# Side-chain swaps in a nanobody against Perkinsus olseni subtilisin

The target was a subtilisin, a serine protease, from Perkinsus olseni, and the sequence used may represent just one of its domains.

Target: MQELRGSWAATVEALDFAIEIDAEVISMSLGAFTSEQTRRMLRRVLDEVQRNDIVLVVPAGNDGKYAYDYYPCWYSGSKSICVGALNNEQGTYMAMFSNFGEKVDIATYGKNICLGIAEDGSPQLATGTSISTPMVAGFVTILRSMGIQPSQVKSLLVNNADPLDHVGSAIRPGSGGLNAVRTIRAAIHELHRQLSPAGLRGNKQL

Starting nanobody (VHH): QVQLVETGGGLVQPGGSLRLSCTASGFTSTTNRRTWYRQAPGKQRELVAVIYSRIDITNYTDSVRGRFTISRDNTKNMVYLQMNSLKPEDTAVYYCNVRNTGSWGQGTQVTVSS

Predicted complex (target, then binder):
């Protein structure tokens, strides 16, 4: 029996509630660098989310650091999506504040995003991987509503991303910036492939 | 309709122990989150302990941590609260619950007298 410690109690309760109501997608704009003991505890609930076929979408974090042990991002479950932020001015770089590494699955805009107009008429801007995260979650919801299986979501995003312009691995190999049009086209092709005779597809390669 | 029955309360001296039991009926035991609350006279009902059965996680309010233990028996659909090292401030009516029911049992009185 594992006892909760520290500030993660509300997160465990929220994830458990999402499982109980049979959520399909969770957008959760939170995270922290964690101890191994905290990660062991969190994996219990994160594994349950995975077993319930829920796509979990979380931020990479905003420390400009390698995201090792940044949870839930670094959990890296097959149905979990860790989201980085792009630098809007250059289009194809990770933002300097974004955490990075091979378990960051996809990135999108998250710097100086206009959320509305303030009372004085100035634009209300927001910055963070916490802004990028709900954009990806909304897109994942579209993919799920089209009939894309939870286990297919990550590969569709990653394989259809726009590559980043820099040296080294700031993101999952083969991934980059979210490309909504190319990803939707790939989803349509995948759905058409699934309509072919499923019994023959599973048994042979002609 | 969920029905909740709490038992095991009583009068006990400081430092004593009690074990509370919760029977729940009118639903399947698929709900992961099971809870104990307490309400002292003139106070709001407060969460005491929670168990998330499928993931083997528990939590406690700070005033009972290390003294109280929540547990379950899924074969009997029972939830327990083992209360050790009882103090006068633990005096309250204790209730079990299941998430989102809106229903409460009669509770069980725990009195820790000096």
């Amino acid at each position: 029996m594992q006892e909760l410690r520290g500030s993660w109690a509300a997160t465990v309760e929220a994830l458990d509630f999402a499982i109980e109501i049979d959520a399909e997608v969770i957008s959760m704009s939170l995270g922290a660098f964690t101890s191994e003991q905290t990660r062991r505890m969190l994996r219990r609930v994160l594994d349950e989310v995975q077993r319930n076929d829920i796509v979990l979408v979380v931020p990479a974090g905003n420390d400009g650091k390698y995201a090792y042990d940044y949870y839930p991002c670094w959990y890296s479950g097959s149905k979990s999506i860790c989201v980085g932020a792009l630098n809007n001015e250059q289009g194809t770089y990770m933002a300097m504040f974004s955490n990075f590494g091979e378990k960051v699955d996809i990135a999108t805009y998250g710097k100086n995003i206009c959320l509305g107009i303030a009372e004085d008429g100035s634009p209300q801007l927001a910055t963070g991987t916490s802004i990028s995260t709900p954009m990806v979650a909304g897109f994942v919801t579209i993919l799920r509503s089209m009939g894309i299986q939870p286990s297919q979501v990550k590969s569709l995003l990653v394989n259809n991303a726009d590559p980043l312009d820099h040296v080294g691995s700031a993101i999952r190999p083969g991934s980059g910036g979210l490309n909504a049009v190319r990803t939707i086209r790939a989803a349509i092709h995948e759905l058409h492939r699934q309509l072919s005779p499923a019994g023959l597809r599973g048994n042979k390669q002609l | 309709q969920v029905q909740l029955v709490e038992t095991g309360g009583g009068l006990v001296q400081p430092g004593g122990s009690l074990r509370l039991s919760c029977t729940a009926s009118g639903f399947t035991s698929t709900t992961n989150r099971r809870t104990w609350y307490r309400q002292a006279p003139g106070k709001q009902r407060e969460l005491v302990a929670v168990i998330y059965s499928r993931i083997d996680i528990t939590n406690y309010t700070d005033s009972v941590r290390g003294r109280f233990t929540i547990s379950r028996d899924n074969t009997k659909n029972m939830v327990y609260l083992q209360m050790n090292s009882l103090k006068p401030e633990d005096t309250a009516v204790y209730y079990c619950n299941v998430r989102n029911t809106g229903s409460w049992g009669q509770g069980t009185q725990v009195t820790v007298s000096s």

The site comprised a loop from Met1 to Leu4 and helical surfaces bearing acidic residues (Glu13, Asp16, Glu20, Glu48), nonpolar ones (including Val12, Phe17, Met41 and Val45) and Arg44. Numbering is sequential along each chain and follows no antibody scheme.

Each step modified the best design so far, called the parent. All structures and changes in binding were calculated, and none came from an experiment.

## Step 1: Gly102 to Pro

Swapping Gly102 to Pro in the nanobody's CDR3 left predicted binding about the same. Neither residue made a lasting contact with the target, and proline's stiffer backbone brought no evident benefit. The starting design remained the parent.

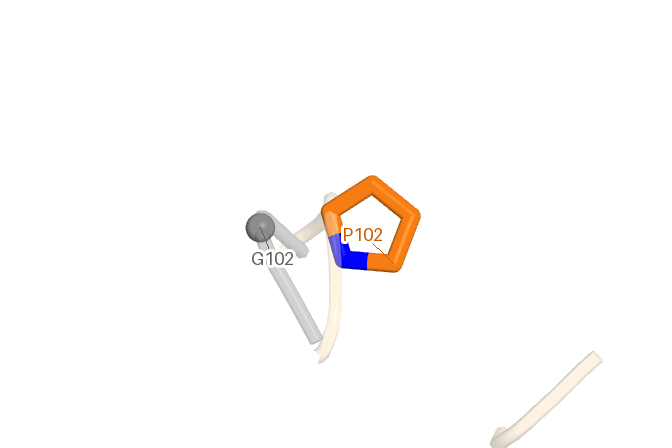
Gly102 to Pro, with the old residue gray and the new orange; target residues, blue in close-ups, are too distant to appear here. Only one of the repeated predictions is pictured each time, with dashes for its possible hydrogen bonds; the text follows the consensus of the predictions, so the two can differ.

## Step 2: Thr30 to Ser

The predicted effect of Thr30 to Ser in CDR1 was neutral, and the swap was not kept. It removed a methyl group at a position that did not engage the target. Nanobody Ile57 gained contact with target Val12, without apparent advantage.

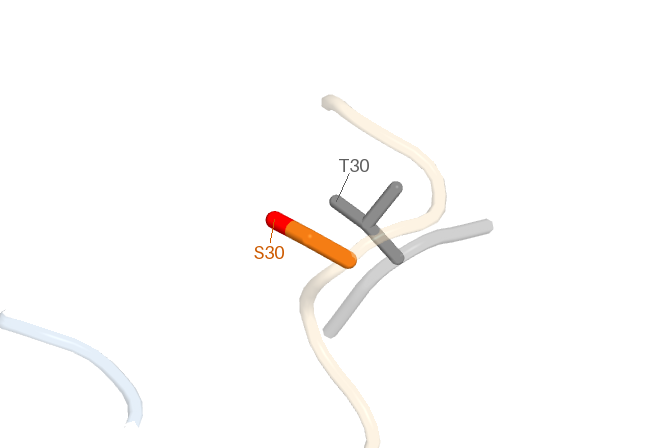
Thr30 to Ser, with no target residue near enough to draw.

## Step 3: Arg54 to Asn and Thr58 to Arg

Together, Arg54 to Asn and Thr58 to Arg in CDR2 were predicted to diminish binding. Arg54 had formed a salt bridge with target Glu48, which the shorter, neutral Asn only grazed. Arg58 kept the backbone hydrogen bonds to target Gln2 and Leu4 but lost threonine's packing against Met1. Nanobody Asn32 also lost its hydrogen bond to target Asp16. Either swap could have been responsible, and both were dropped.

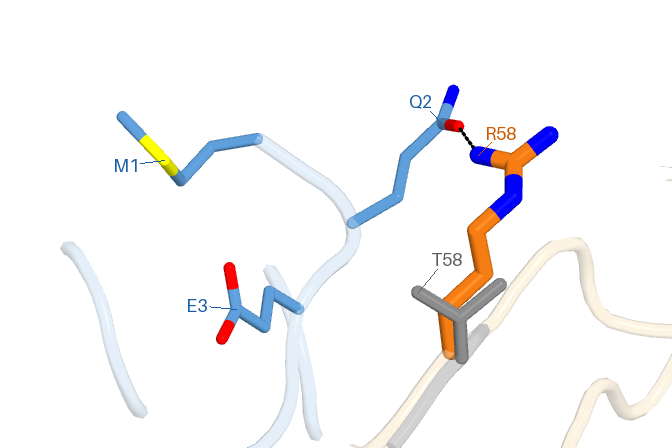
Thr58 to Arg beside target Met1, Gln2 and Glu3.

## Step 4: Asp56 to Pro

The modelled interaction got weaker with Asp56 to Pro in CDR2, so the parent stayed. Asp56 had rested against target Met1 and shared a backbone hydrogen bond with Gln2, whereas proline's backbone bonded to target Arg44. Proline restricts the backbone and lacks an amide hydrogen, so it may have reshaped the loop. Consistent with that, nanobody Ile51 and Ile55 lost packing against target Met1 and Arg44, respectively, although other neighbours gained contacts.

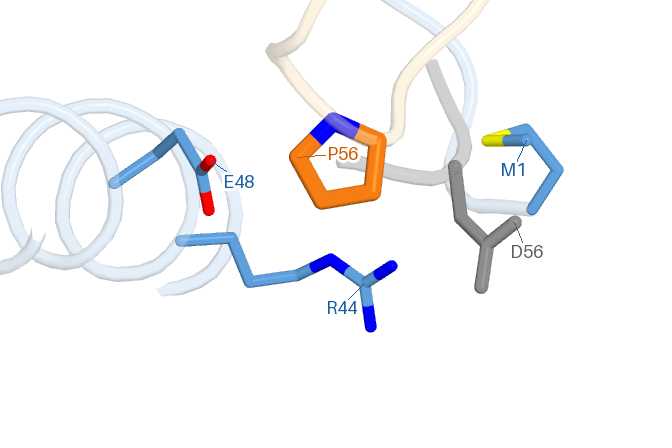
Asp56 to Pro with target Met1, Arg44 and Glu48.

## Step 5: Tyr52 to Gly

Tyr52 to Gly in CDR2 was strongly disfavored by the calculation and was discarded. The tyrosine had lain across target Val12, Glu13 and Asp16. Removing it probably emptied a broad patch of the interface, although the variant could not be placed reliably on the target.

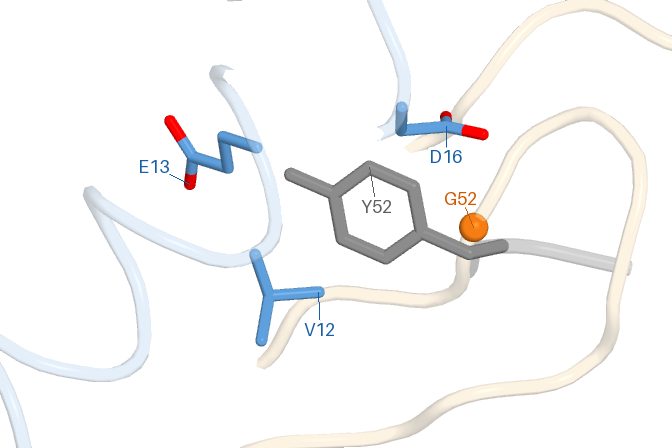
Tyr52 to Gly with target Val12, Glu13 and Asp16.

## Step 6: Thr58 to Tyr and Arg99 to Ala

Combining Thr58 to Tyr in CDR2 with Arg99 to Ala in CDR3 had a negative predicted effect. Tyr58 preserved the backbone hydrogen bonds and spread over target Met1, Gln2 and Glu3. Ala99, however, gave up arginine's salt bridges to target Asp16 and Glu20 and its packing against Phe17. That loss was the likelier cause, but the swaps were not tested separately. Neither was kept.

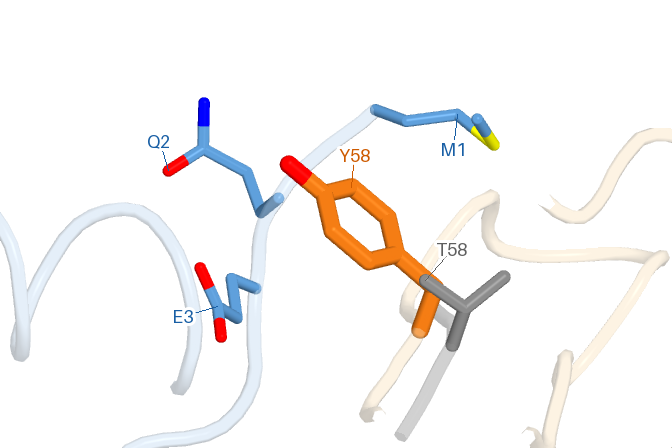
Thr58 to Tyr beside target Met1, Gln2 and Glu3.

## Step 7: Thr30 to Ser and Asn32 to His

Together, Thr30 to Ser and Asn32 to His in CDR1 were predicted to boost binding, and both entered the new parent. Ser30 only brushed target Glu20, while His32 lost asparagine's hydrogen bond to target Asp16 and made no stable contact of its own.

The gain may have been indirect. Nanobody Arg54 moved its salt bridge from target Glu48 to Asp16 and packed against Ile19 and Glu48, perhaps because Asp16 had been freed. Since Thr30 to Ser alone had been neutral, His32 or the combination probably mattered.

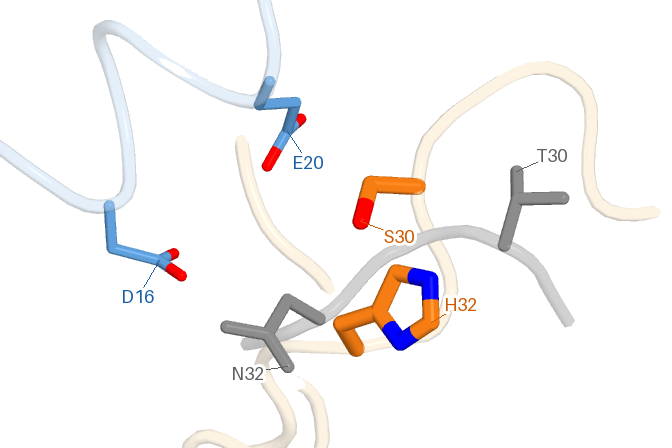
Asn32 to His and Thr30 to Ser with target Asp16 and Glu20.

## Step 8: Tyr52 to Asn

With Tyr52 to Asn, the modelled interaction got much weaker, and the parent was retained. Tyrosine had covered target Val12, Glu13 and Asp16 and, in this parent, hydrogen-bonded to Glu13. Asparagine offered only a hydrogen bond to Asp16, and nanobody Ile55, Ile57 and Arg99 each lost some packing. A small polar group apparently could not replace the ring's surface.

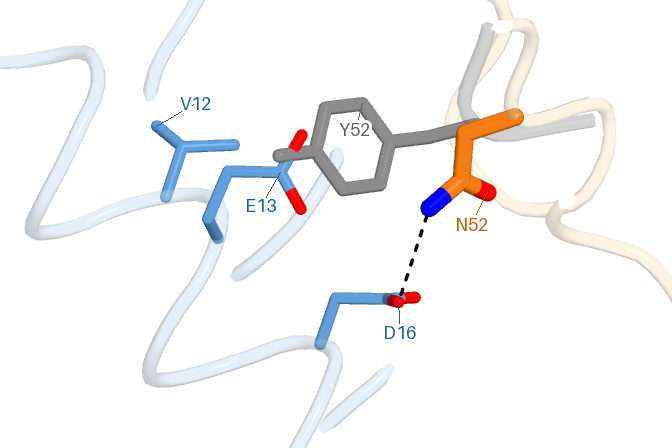
Tyr52 to Asn with target Val12, Glu13 and Asp16.

## Step 9: Tyr52 to Glu

Tyr52 to Glu was predicted to diminish binding sharply and was set aside. No trustworthy arrangement of the complex emerged. As with Gly and Asn, losing the ring was a plausible cause, here perhaps compounded by a negative charge next to target Glu13 and Asp16.

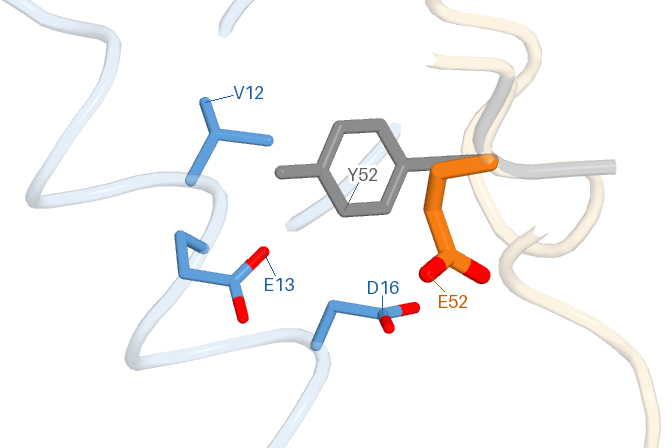
Tyr52 to Glu, overlaid on the parent's pose, with target Val12, Glu13 and Asp16.

## Step 10: Asn59 to Val and Asn100 to Ile

The calculation was indifferent to Asn59 to Val in CDR2 paired with Asn100 to Ile in CDR3. Val59 leaned on target Leu4 just as asparagine had, and Ile100 turned a glancing contact with target Glu20 into packing. Framework Arg65 gained packing against target Glu3 and Arg5, but sat close to the latter's like charge. The added contacts brought no net benefit, and the parent stayed.

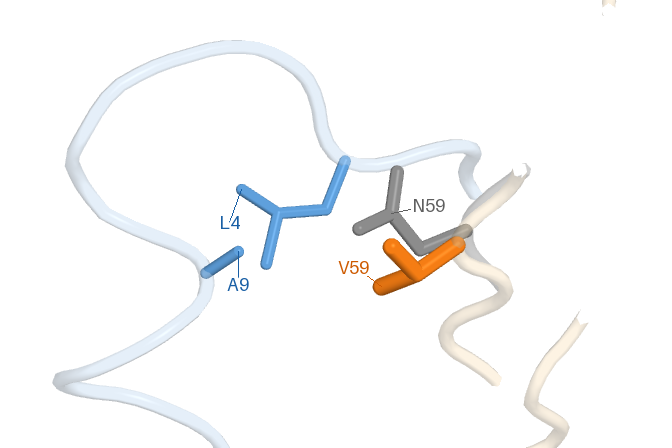
Asn59 to Val near target Leu4 and Ala9.

## Step 11: Thr101 to Asn

Thr101 to Asn in CDR3 was favored by the calculation and was carried forward with Ser30 and His32. Neither side chain touched the target consistently, so the contacts did not explain the result.

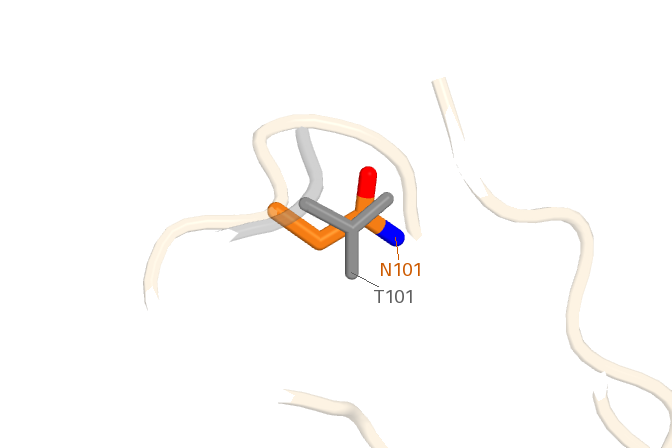
Thr101 to Asn, with no target residue close enough to show.

## Step 12: Ile55 to Thr and Thr58 to Ala

The predicted effect of Ile55 to Thr with Thr58 to Ala was strongly negative, and both CDR2 swaps were dropped. In the parent, Ile55 lay against target Val45 and Glu48, and Thr58 against Met1. Shrinking both may have removed too much nonpolar surface, but the variant's placement was uncertain and neither swap could be singled out.

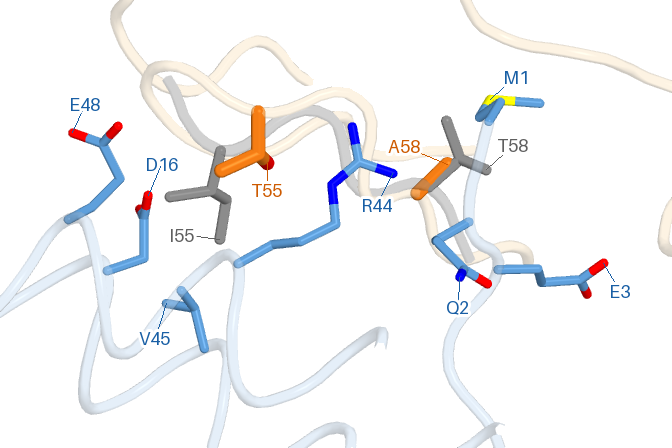
Ile55 to Thr and Thr58 to Ala amid target residues including Met1, Gln2, Val45 and Glu48.

## Step 13: Arg33 to Ser

Arg33 to Ser in CDR1 made the modelled interaction weaker and was not adopted. Arginine had packed against target Glu13 and formed a salt bridge with it, whereas serine merely skimmed Asp16. Nanobody Arg99 also lost packing against target Glu20. Serine seemed to lack the reach and charge that suited this acidic surface.

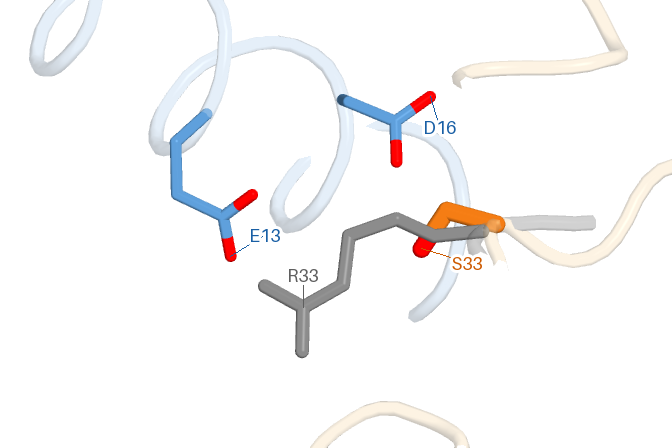
Arg33 to Ser with target Glu13 and Asp16.

## Step 14: Ser29 to Glu

Predicted binding hardly changed with Ser29 to Glu in CDR1, leaving the parent in place. Serine had made only marginal contact with target Glu20, and glutamate made none that persisted. The added charge was probably tolerated because it lay outside the interface.

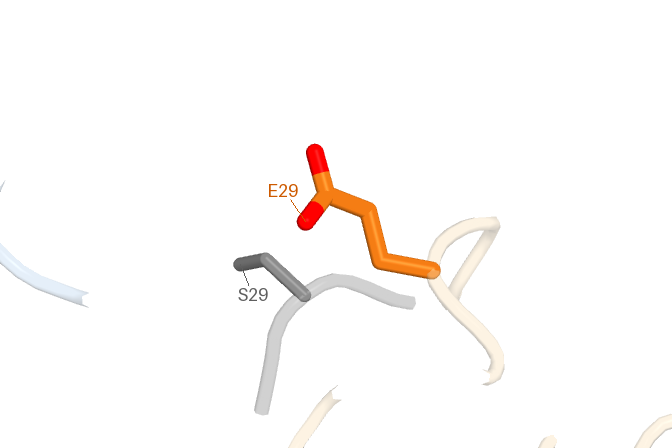
Ser29 to Glu, with no target residue within drawing range.

## Step 15: Ile57 to Arg

The calculation heavily disfavored Ile57 to Arg in CDR2, and the swap was discarded. Isoleucine had nestled among target Leu4, Val12, Met41 and Arg44. The variant gave no dependable model of the complex, but a long, positive side chain would likely fit poorly in a largely nonpolar pocket bordered by another arginine.

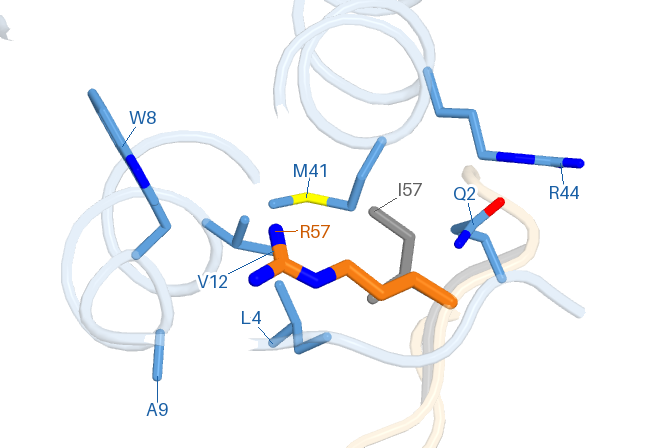
Ile57 to Arg, overlaid on the parent's pose, with target residues including Leu4, Val12, Met41 and Arg44.

## Step 16: Arg99 to Asn and Asn100 to Ser

Arg99 to Asn plus Asn100 to Ser in CDR3 was predicted to diminish binding greatly, so neither was kept. Arg99 had formed salt bridges with target Glu13, Asp16 and Glu20 and lain against Phe17, while Asn99 managed only a hydrogen bond to Glu20. Ser100 lost just a faint contact with target Phe17, and nanobody Arg33 and Ile57 lost some packing. As in step 6, removing Arg99 was the probable cause, though it was never swapped alone.

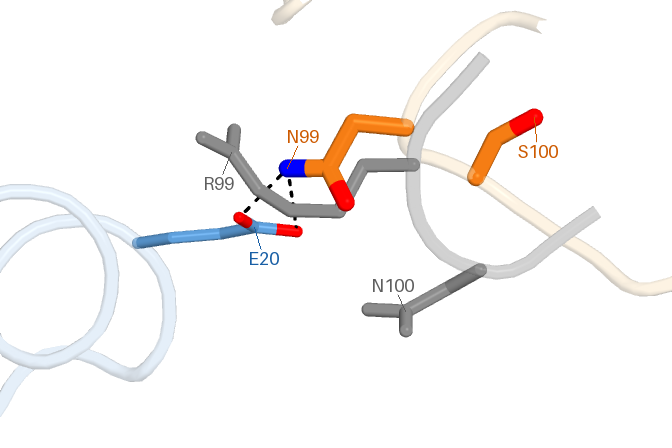
Arg99 to Asn and Asn100 to Ser near target Glu20, with the parent overlaid on the variant's pose.

## The resulting design

The best design was the parent established in step 11, carrying Thr30 to Ser, Asn32 to His and Thr101 to Asn. Its modelled interaction was far stronger than that of the starting nanobody, and its interface was predicted with moderate confidence.

Final nanobody: QVQLVETGGGLVQPGGSLRLSCTASGFTSSTHRRTWYRQAPGKQRELVAVIYSRIDITNYTDSVRGRFTISRDNTKNMVYLQMNSLKPEDTAVYYCNVRNNGSWGQGTQVTVSS

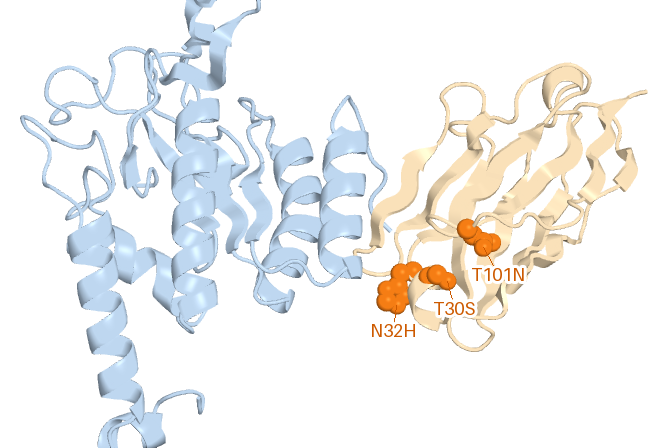
The final complex, with the target pale blue, the nanobody pale orange and the side chains that differ from the start as orange spheres.

## What this target wants from a binder

The predictions favored a nanobody with a large aromatic side chain at position 52, covering target Val12, Glu13 and Asp16, and a nonpolar one at 57, among target Leu4, Val12 and Met41. They also favored backbone pairing of nanobody Asp56 and Thr58 with the target's Met1 to Leu4 loop. Paired swaps suggested keeping the Ile55 and Thr58 side chains too.

Facing the target's acidic Glu13, Asp16 and Glu20, the calculation preferred long, positive side chains: nanobody Arg33 and, on the evidence of paired swaps, Arg54 and Arg99. It disfavored replacing these with short neutral residues, removing the ring at 52, or introducing arginine at 57 or proline at 56. The predicted gains came from leaving those residues intact and changing CDR1 and CDR3 positions that ended up with little direct contact with the target.